# Minibinder mutations against Toxin RelG

The target is the bacterial Toxin RelG: MRPYRARYTAEAAAIIRKLHPTVKAVVRSGIDELLKAPLAGHELQFELSGFRSFRVARYRIIYRINDDESCIEIHYVGPRRDVYESFRDLLSQ

The starting minibinder is: MSKKERKELREEFLRNLDRLKIVSKGNKELQELQIKEYKKAKTAKQKKEVIIFLKIVIFLFKDDKV

In silico complex, binder last:
Amino acid sequence: MRPYRARYTAEAAAIIRKLHPTVKAVVRSGIDELLKAPLAGHELQFELSGFRSFRVARYRIIYRINDDESCIEIHYVGPRRDVYESFRDLLSQ
Amino acid sequence: MSKKERKELREEFLRNLDRLKIVSKGNKELQELQIKEYKKAKTAKQKKEVIIFLKIVIFLFKDDKV
């Protein structure tokens, strides 16, 4: 048995910090689910080969499994819609 | 970071920035934000993370059409 840990990129951490507390709790529950079942997300292809997408409620988690460090790398969290607005808000700081 | 690596990363960034332009229908604000983030990144690792994030954004624009 090998427990996985979550590790966040600077971009993902910034997004998560800005989420409403209720949304943050939903996202955390989804991340906890991924730590128990890292293969639950759909594999991405082409430029993002090696990454996976996992849906939790109306949100999507983009991540990569790092077996060497027993962690999942969280690269993005956000709603399926409003990607443009989430991206703009994050980067306009 | 070597001059060769810096050039290769910059070229990859610019290629993906063009792809963002296409999927975002020429949204200049998004392009300028990505350029700003790339310029702030100093190490090869930081630049690679910016490029990965840009690829994710491109993917999300395409996937939202489904």

All structures and outcomes here are computed rather than measured, so real binding may differ.

## L60->Q

True or false: the binder's L60->Q variant and the starting design are predicted to bind about equally? False; the variant fares worse. Neither can be placed reliably on the target, so contacts cannot explain the difference. The start remains the incumbent, the best design so far.

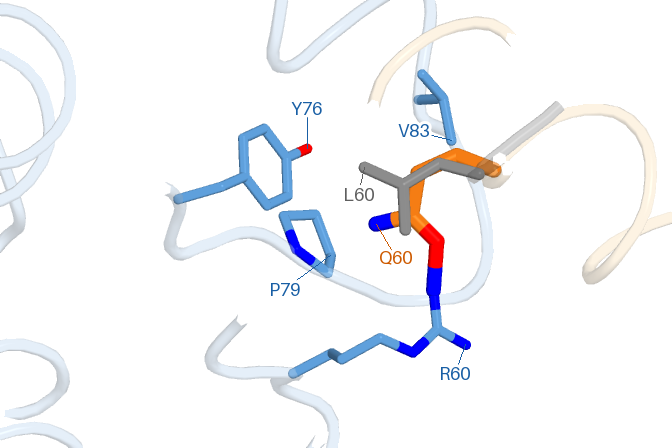
L60->Q, with the old side chain gray, the new one orange, and target R60, Y76, P79 and V83 blue. Each close-up shows one of several predicted models, with close polar atoms joined by dashes; only those that persist from model to model count as bonds in the text.

## F59->L

Is F59->L good or bad for predicted binding? Bad. Again, neither design has a dependable pose from which to read a cause, and the incumbent keeps F59.

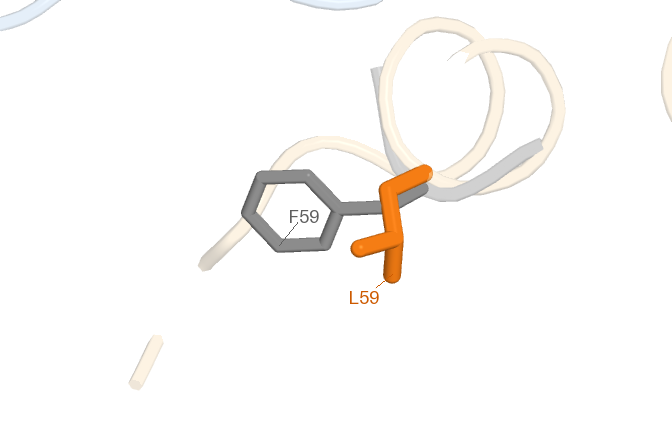
F59->L, with the old binder laid onto the new pose.

## L33->Y

Is the L33->Y variant likely to gain or lose affinity? It is predicted to gain. The binder now takes a definite position, with Y33, on helix 2, against target L90 and L91. The larger ring may help it settle there. This design becomes the incumbent.

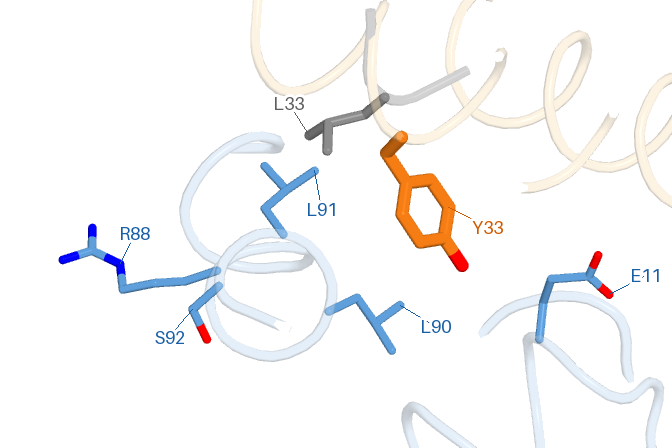
L33->Y beside target E11, R88, L90 and L91.

## E37->R and V57->M

How does modelled binding shift, if at all, with E37->R and V57->M? It shifts upward. On binder helix 2, E37 puts a negative charge near target E11, whereas R37 forms a salt bridge with it. On helix 3, M57 touches target F87 as valine does. Turning repulsion into attraction plausibly helps, but neither mutation is tested alone. Both carry forward.

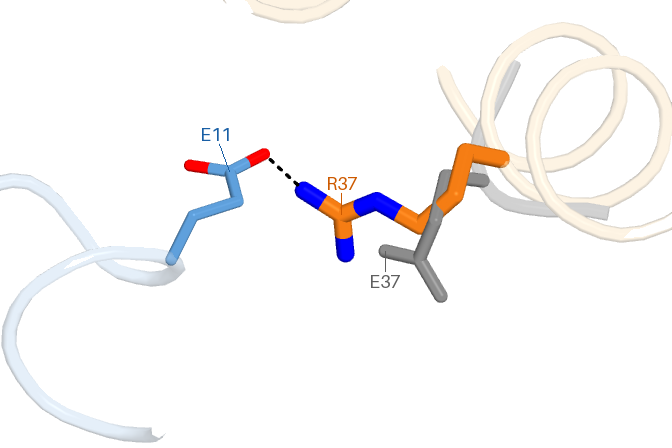
E37->R beside target E11.

## I56->L and F59->D

How would you describe the expected impact of I56->L and F59->D on binding? Strongly negative. In the incumbent, these helix 3 residues together cover target L44, L48, I62, H75 and Y76; the variant has no reliable placement. Burying aspartate in that largely nonpolar patch is probably costly, though leucine's shape may also matter. Neither mutation is kept.

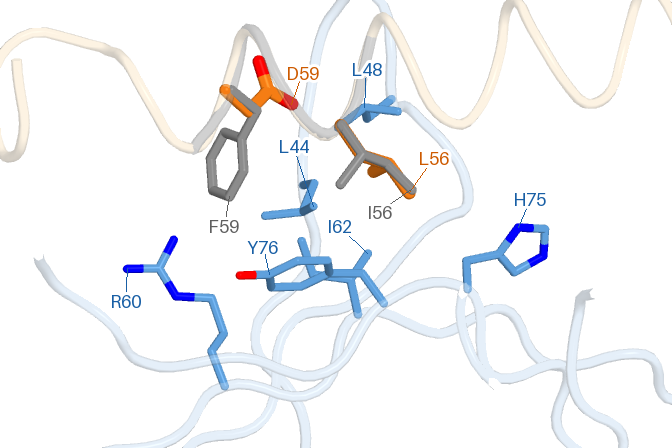
I56->L and F59->D on the earlier pose, with target L44, L48, I62 and Y76.

## E29->K and F59->Y

A design with E29->K and F59->Y is predicted to bind about as well as the incumbent: true or false? False; it does better. On binder helix 2, E29's hydrogen bond to target Y84 gives way to K29's glancing contact with target Y84 and L91. Binder Y59 preserves phenylalanine's packing against target L44, L48 and I62. These contacts do not clearly explain the gain. Both mutations stay.

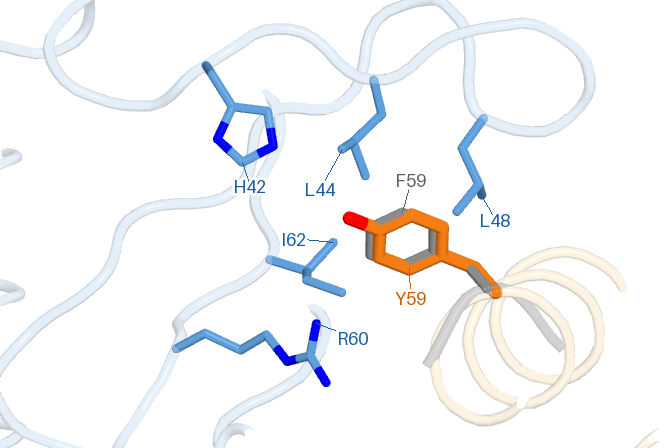
F59->Y among target H42, L44, L48 and I62.

## L30->Q

Is L30->Q good or bad for computed binding? Very bad. L30, on binder helix 2, rests against target Y84, F87 and L91, while glutamine reaches only Y84. Binder L60 also loses target I62 and F87. A polar amide seems poorly suited to this oily surface, and L30 stays.

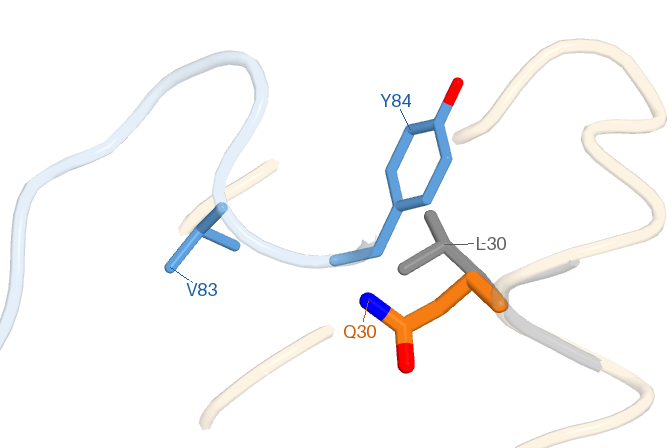
L30->Q near target V83 and Y84, with the old binder laid onto the new pose.

## N27->M

Should we expect N27->M to gain or lose affinity? A gain is predicted. In a binder loop, N27 touches only target Y84; methionine adds target F87 and R88, probably because it is longer and less polar. Elsewhere, binder F53 picks up target I15 and Y76, while target E47 loses both a salt bridge and a nearby like charge. This design is the new incumbent.

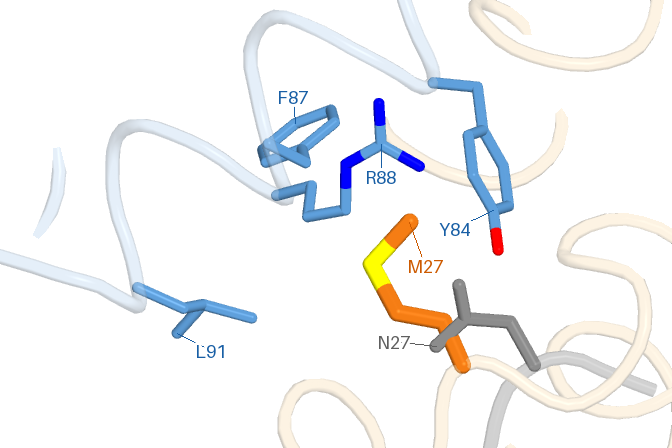
N27->M beside target Y84, F87, R88 and L91.

## I56->N

Which way, if any, does predicted binding move with I56->N? Sharply downward. Binder I56 nestles among target L48, I62, H75 and Y76, and with asparagine the pose becomes uncertain. This pocket appears to need a nonpolar side chain. The incumbent stands.

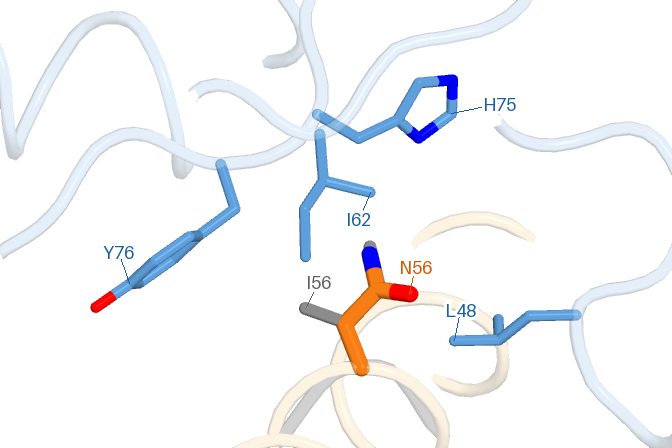
I56->N on the earlier pose, with target L48, I62, H75 and Y76.

## M27->V and I56->V

What impact are M27->V and I56->V expected to have on binding? A strongly negative one. Binder V27 keeps target Y84 but loses F87 and R88, while binder V56 keeps target L48, I62 and Y76 but loses H75. Both shorter side chains probably leave space unfilled, though their effects cannot be separated. Both mutations are dropped.

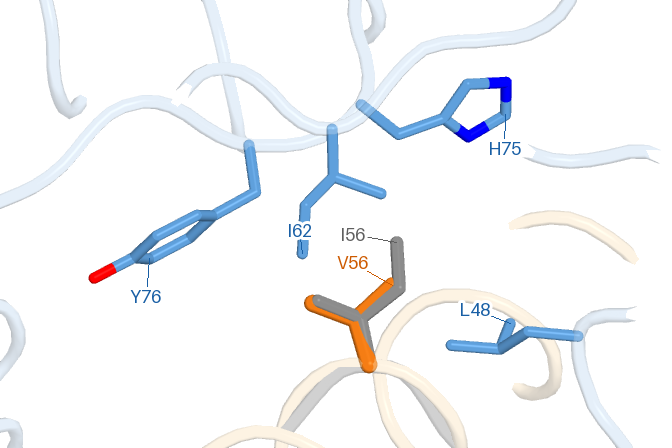
I56->V among target L48, I62, H75 and Y76.

## F61->A

True or false: F61->A leaves predicted binding about level with the incumbent's? False; it is far worse. F61, on binder helix 3, lies against target V83, Y84 and F87, whereas alanine only grazes Y84. Other contacts rearrange, but those gained apparently cannot replace the ring. F61 is retained.

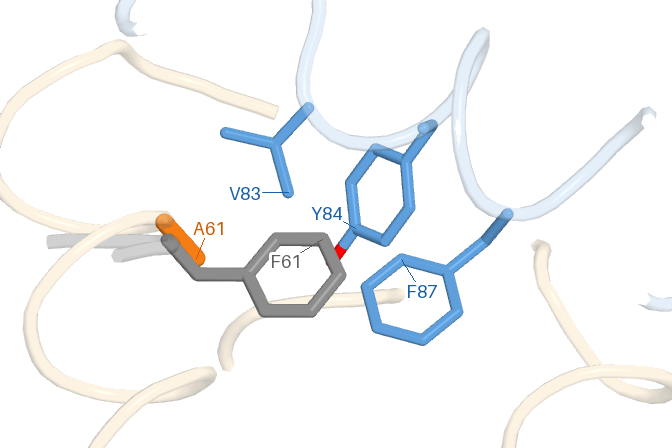
F61->A beside target V83, Y84 and F87.

## M27->N and F53->E

Are M27->N and F53->E good or bad for modelled binding? Very bad. In the incumbent, M27 meets target Y84, F87 and R88, and F53, on helix 3, meets target E11, I15 and Y76. The variant finds no convincing pose. It undoes an earlier gain, and its new glutamate may also repel target E11. Neither mutation stays.

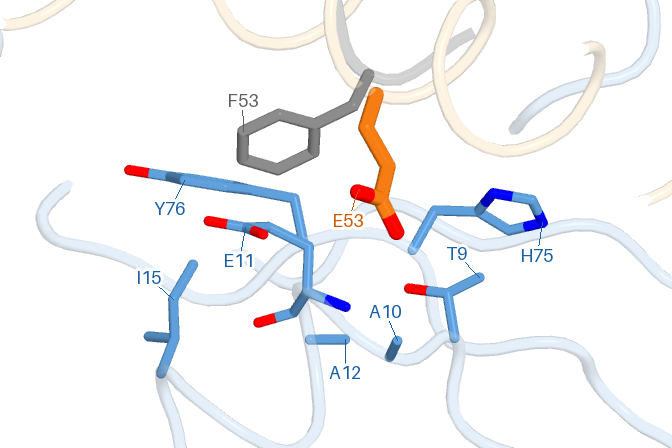
F53->E on the earlier pose, with target E11, I15, H75 and Y76.

## F53->N

Is affinity likely to rise or fall with F53->N? It is predicted to rise. The ring's packing against target E11, I15 and Y76 is exchanged for a hydrogen bond to the backbone of target H75. The pose shifts: binder M57 reaches target Y76 and binder R19 forms a salt bridge with target E47, while some packing on target F87 and L91 disappears. A small, neutral hydrogen bonder may let the binder seat better. This design takes over as incumbent.

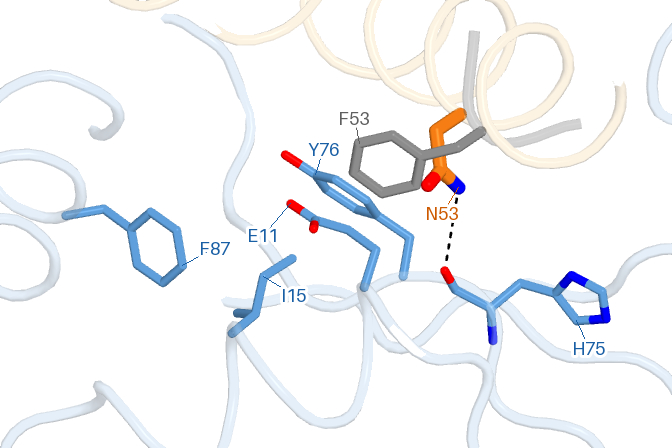
F53->N near target E11, I15, H75 and Y76.

## E49->I and F61->Y

How, if at all, do E49->I and F61->Y shift computed binding? Steeply downward. Position 49, on binder helix 3, merely brushes target T9 before and target E11 after. Binder F61, now lying against target R80, R81 and Y84, becomes a tyrosine that scarcely reaches R80. Hydrogen bonds from binder Y33 and N53 also vanish. The added hydroxyl may fit poorly, but I49 could contribute. Both mutations are discarded.

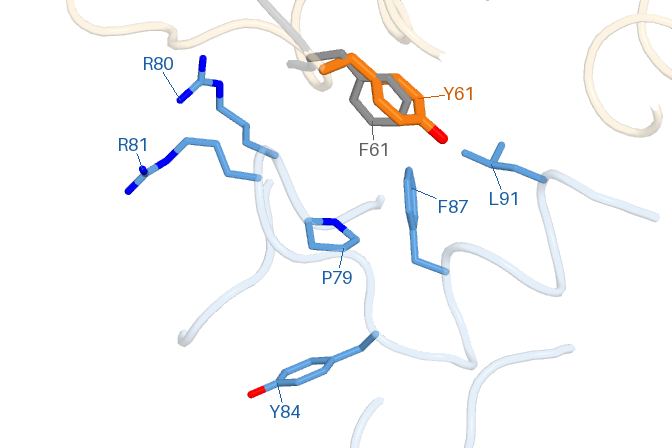
F61->Y near target R80, R81 and Y84.

## K55->I and L60->D

How would you rate the predicted impact of K55->I and L60->D on binding? Strongly negative. On binder helix 3, K55 lies along target E47 and L48, while L60 contacts target R60 and Y76 and shares a backbone-to-backbone hydrogen bond with target R81. The variant cannot be placed with confidence. Losing leucine's packing, or the positive charge beside target E47, could be responsible. The incumbent holds.

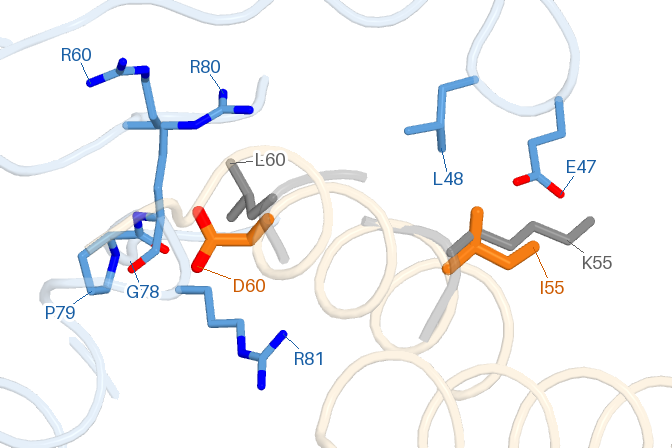
K55->I and L60->D on the earlier pose, with target E47, L48, R60 and R81.

## R37->Y and I56->F

A design with R37->Y and I56->F roughly matches the incumbent in predicted binding: true or false? False; it falls far short. The incumbent's R37 pairs with target E11 and its I56 fits against target L48, I62 and Y76; the variant's pose is unresolved. Tyrosine cannot make that salt bridge, and phenylalanine may crowd the pocket. Neither mutation is kept.

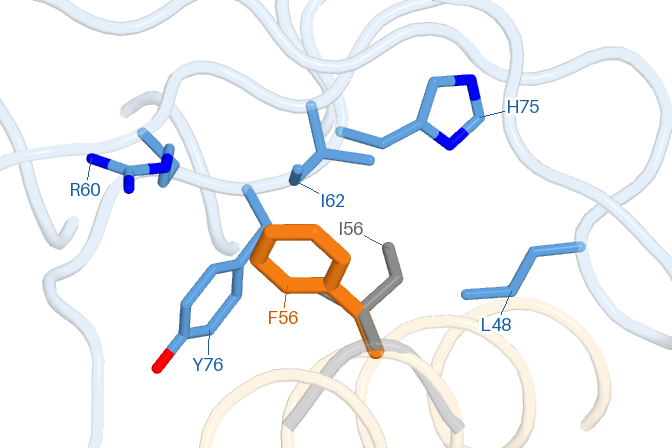
I56->F on the earlier pose, with target L48, I62, H75 and Y76.

## What RelG wants from a binder

The best design overall carries N27->M, E29->K, L33->Y, E37->R, F53->N, V57->M and F59->Y: MSKKERKELREEFLRNLDRLKIVSKGMKKLQEYQIKRYKKAKTAKQKKEVIINLKIMIYLFKDDKV

Its interface is confidently modelled, and its predicted binding is far better than the start's.

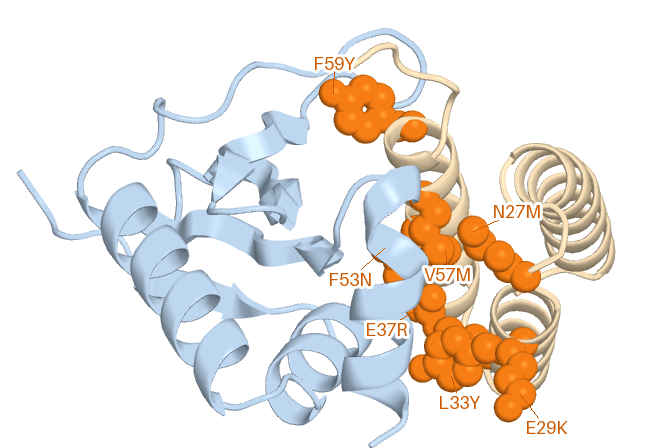
The whole final complex, with the target pale blue, the binder pale orange and side chains that differ from the start as orange spheres.

The predictions favor a closely fitted, mostly nonpolar face on binder helix 3. Isoleucine at 56 sits among target L48, I62 and Y76. An aromatic ring at 59 covers target L44 and L48, with tyrosine also hydrogen bonding to target H42. Leucine at 60 meets target R60 and Y76, and phenylalanine at 61 meets target R80, R81 and Y84. From outside that helix, the binder's hydrophobic M27 and L30 add packing on target Y84.

Around this core, the favored design has matched polar partners: binder Y33 and R37 engage target E11, neutral binder N53 bonds to the target backbone, and binder R19 and D64 pair with target E47 and R80, respectively.

The predictions disfavor polar replacements for binder L30, I56 or L60, and removal of the rings at 59 or 61. With less certainty, because the evidence comes from paired mutations, they also argue against acidic residues near target E11, reshaping binder I56, and adding a hydroxyl to binder F61.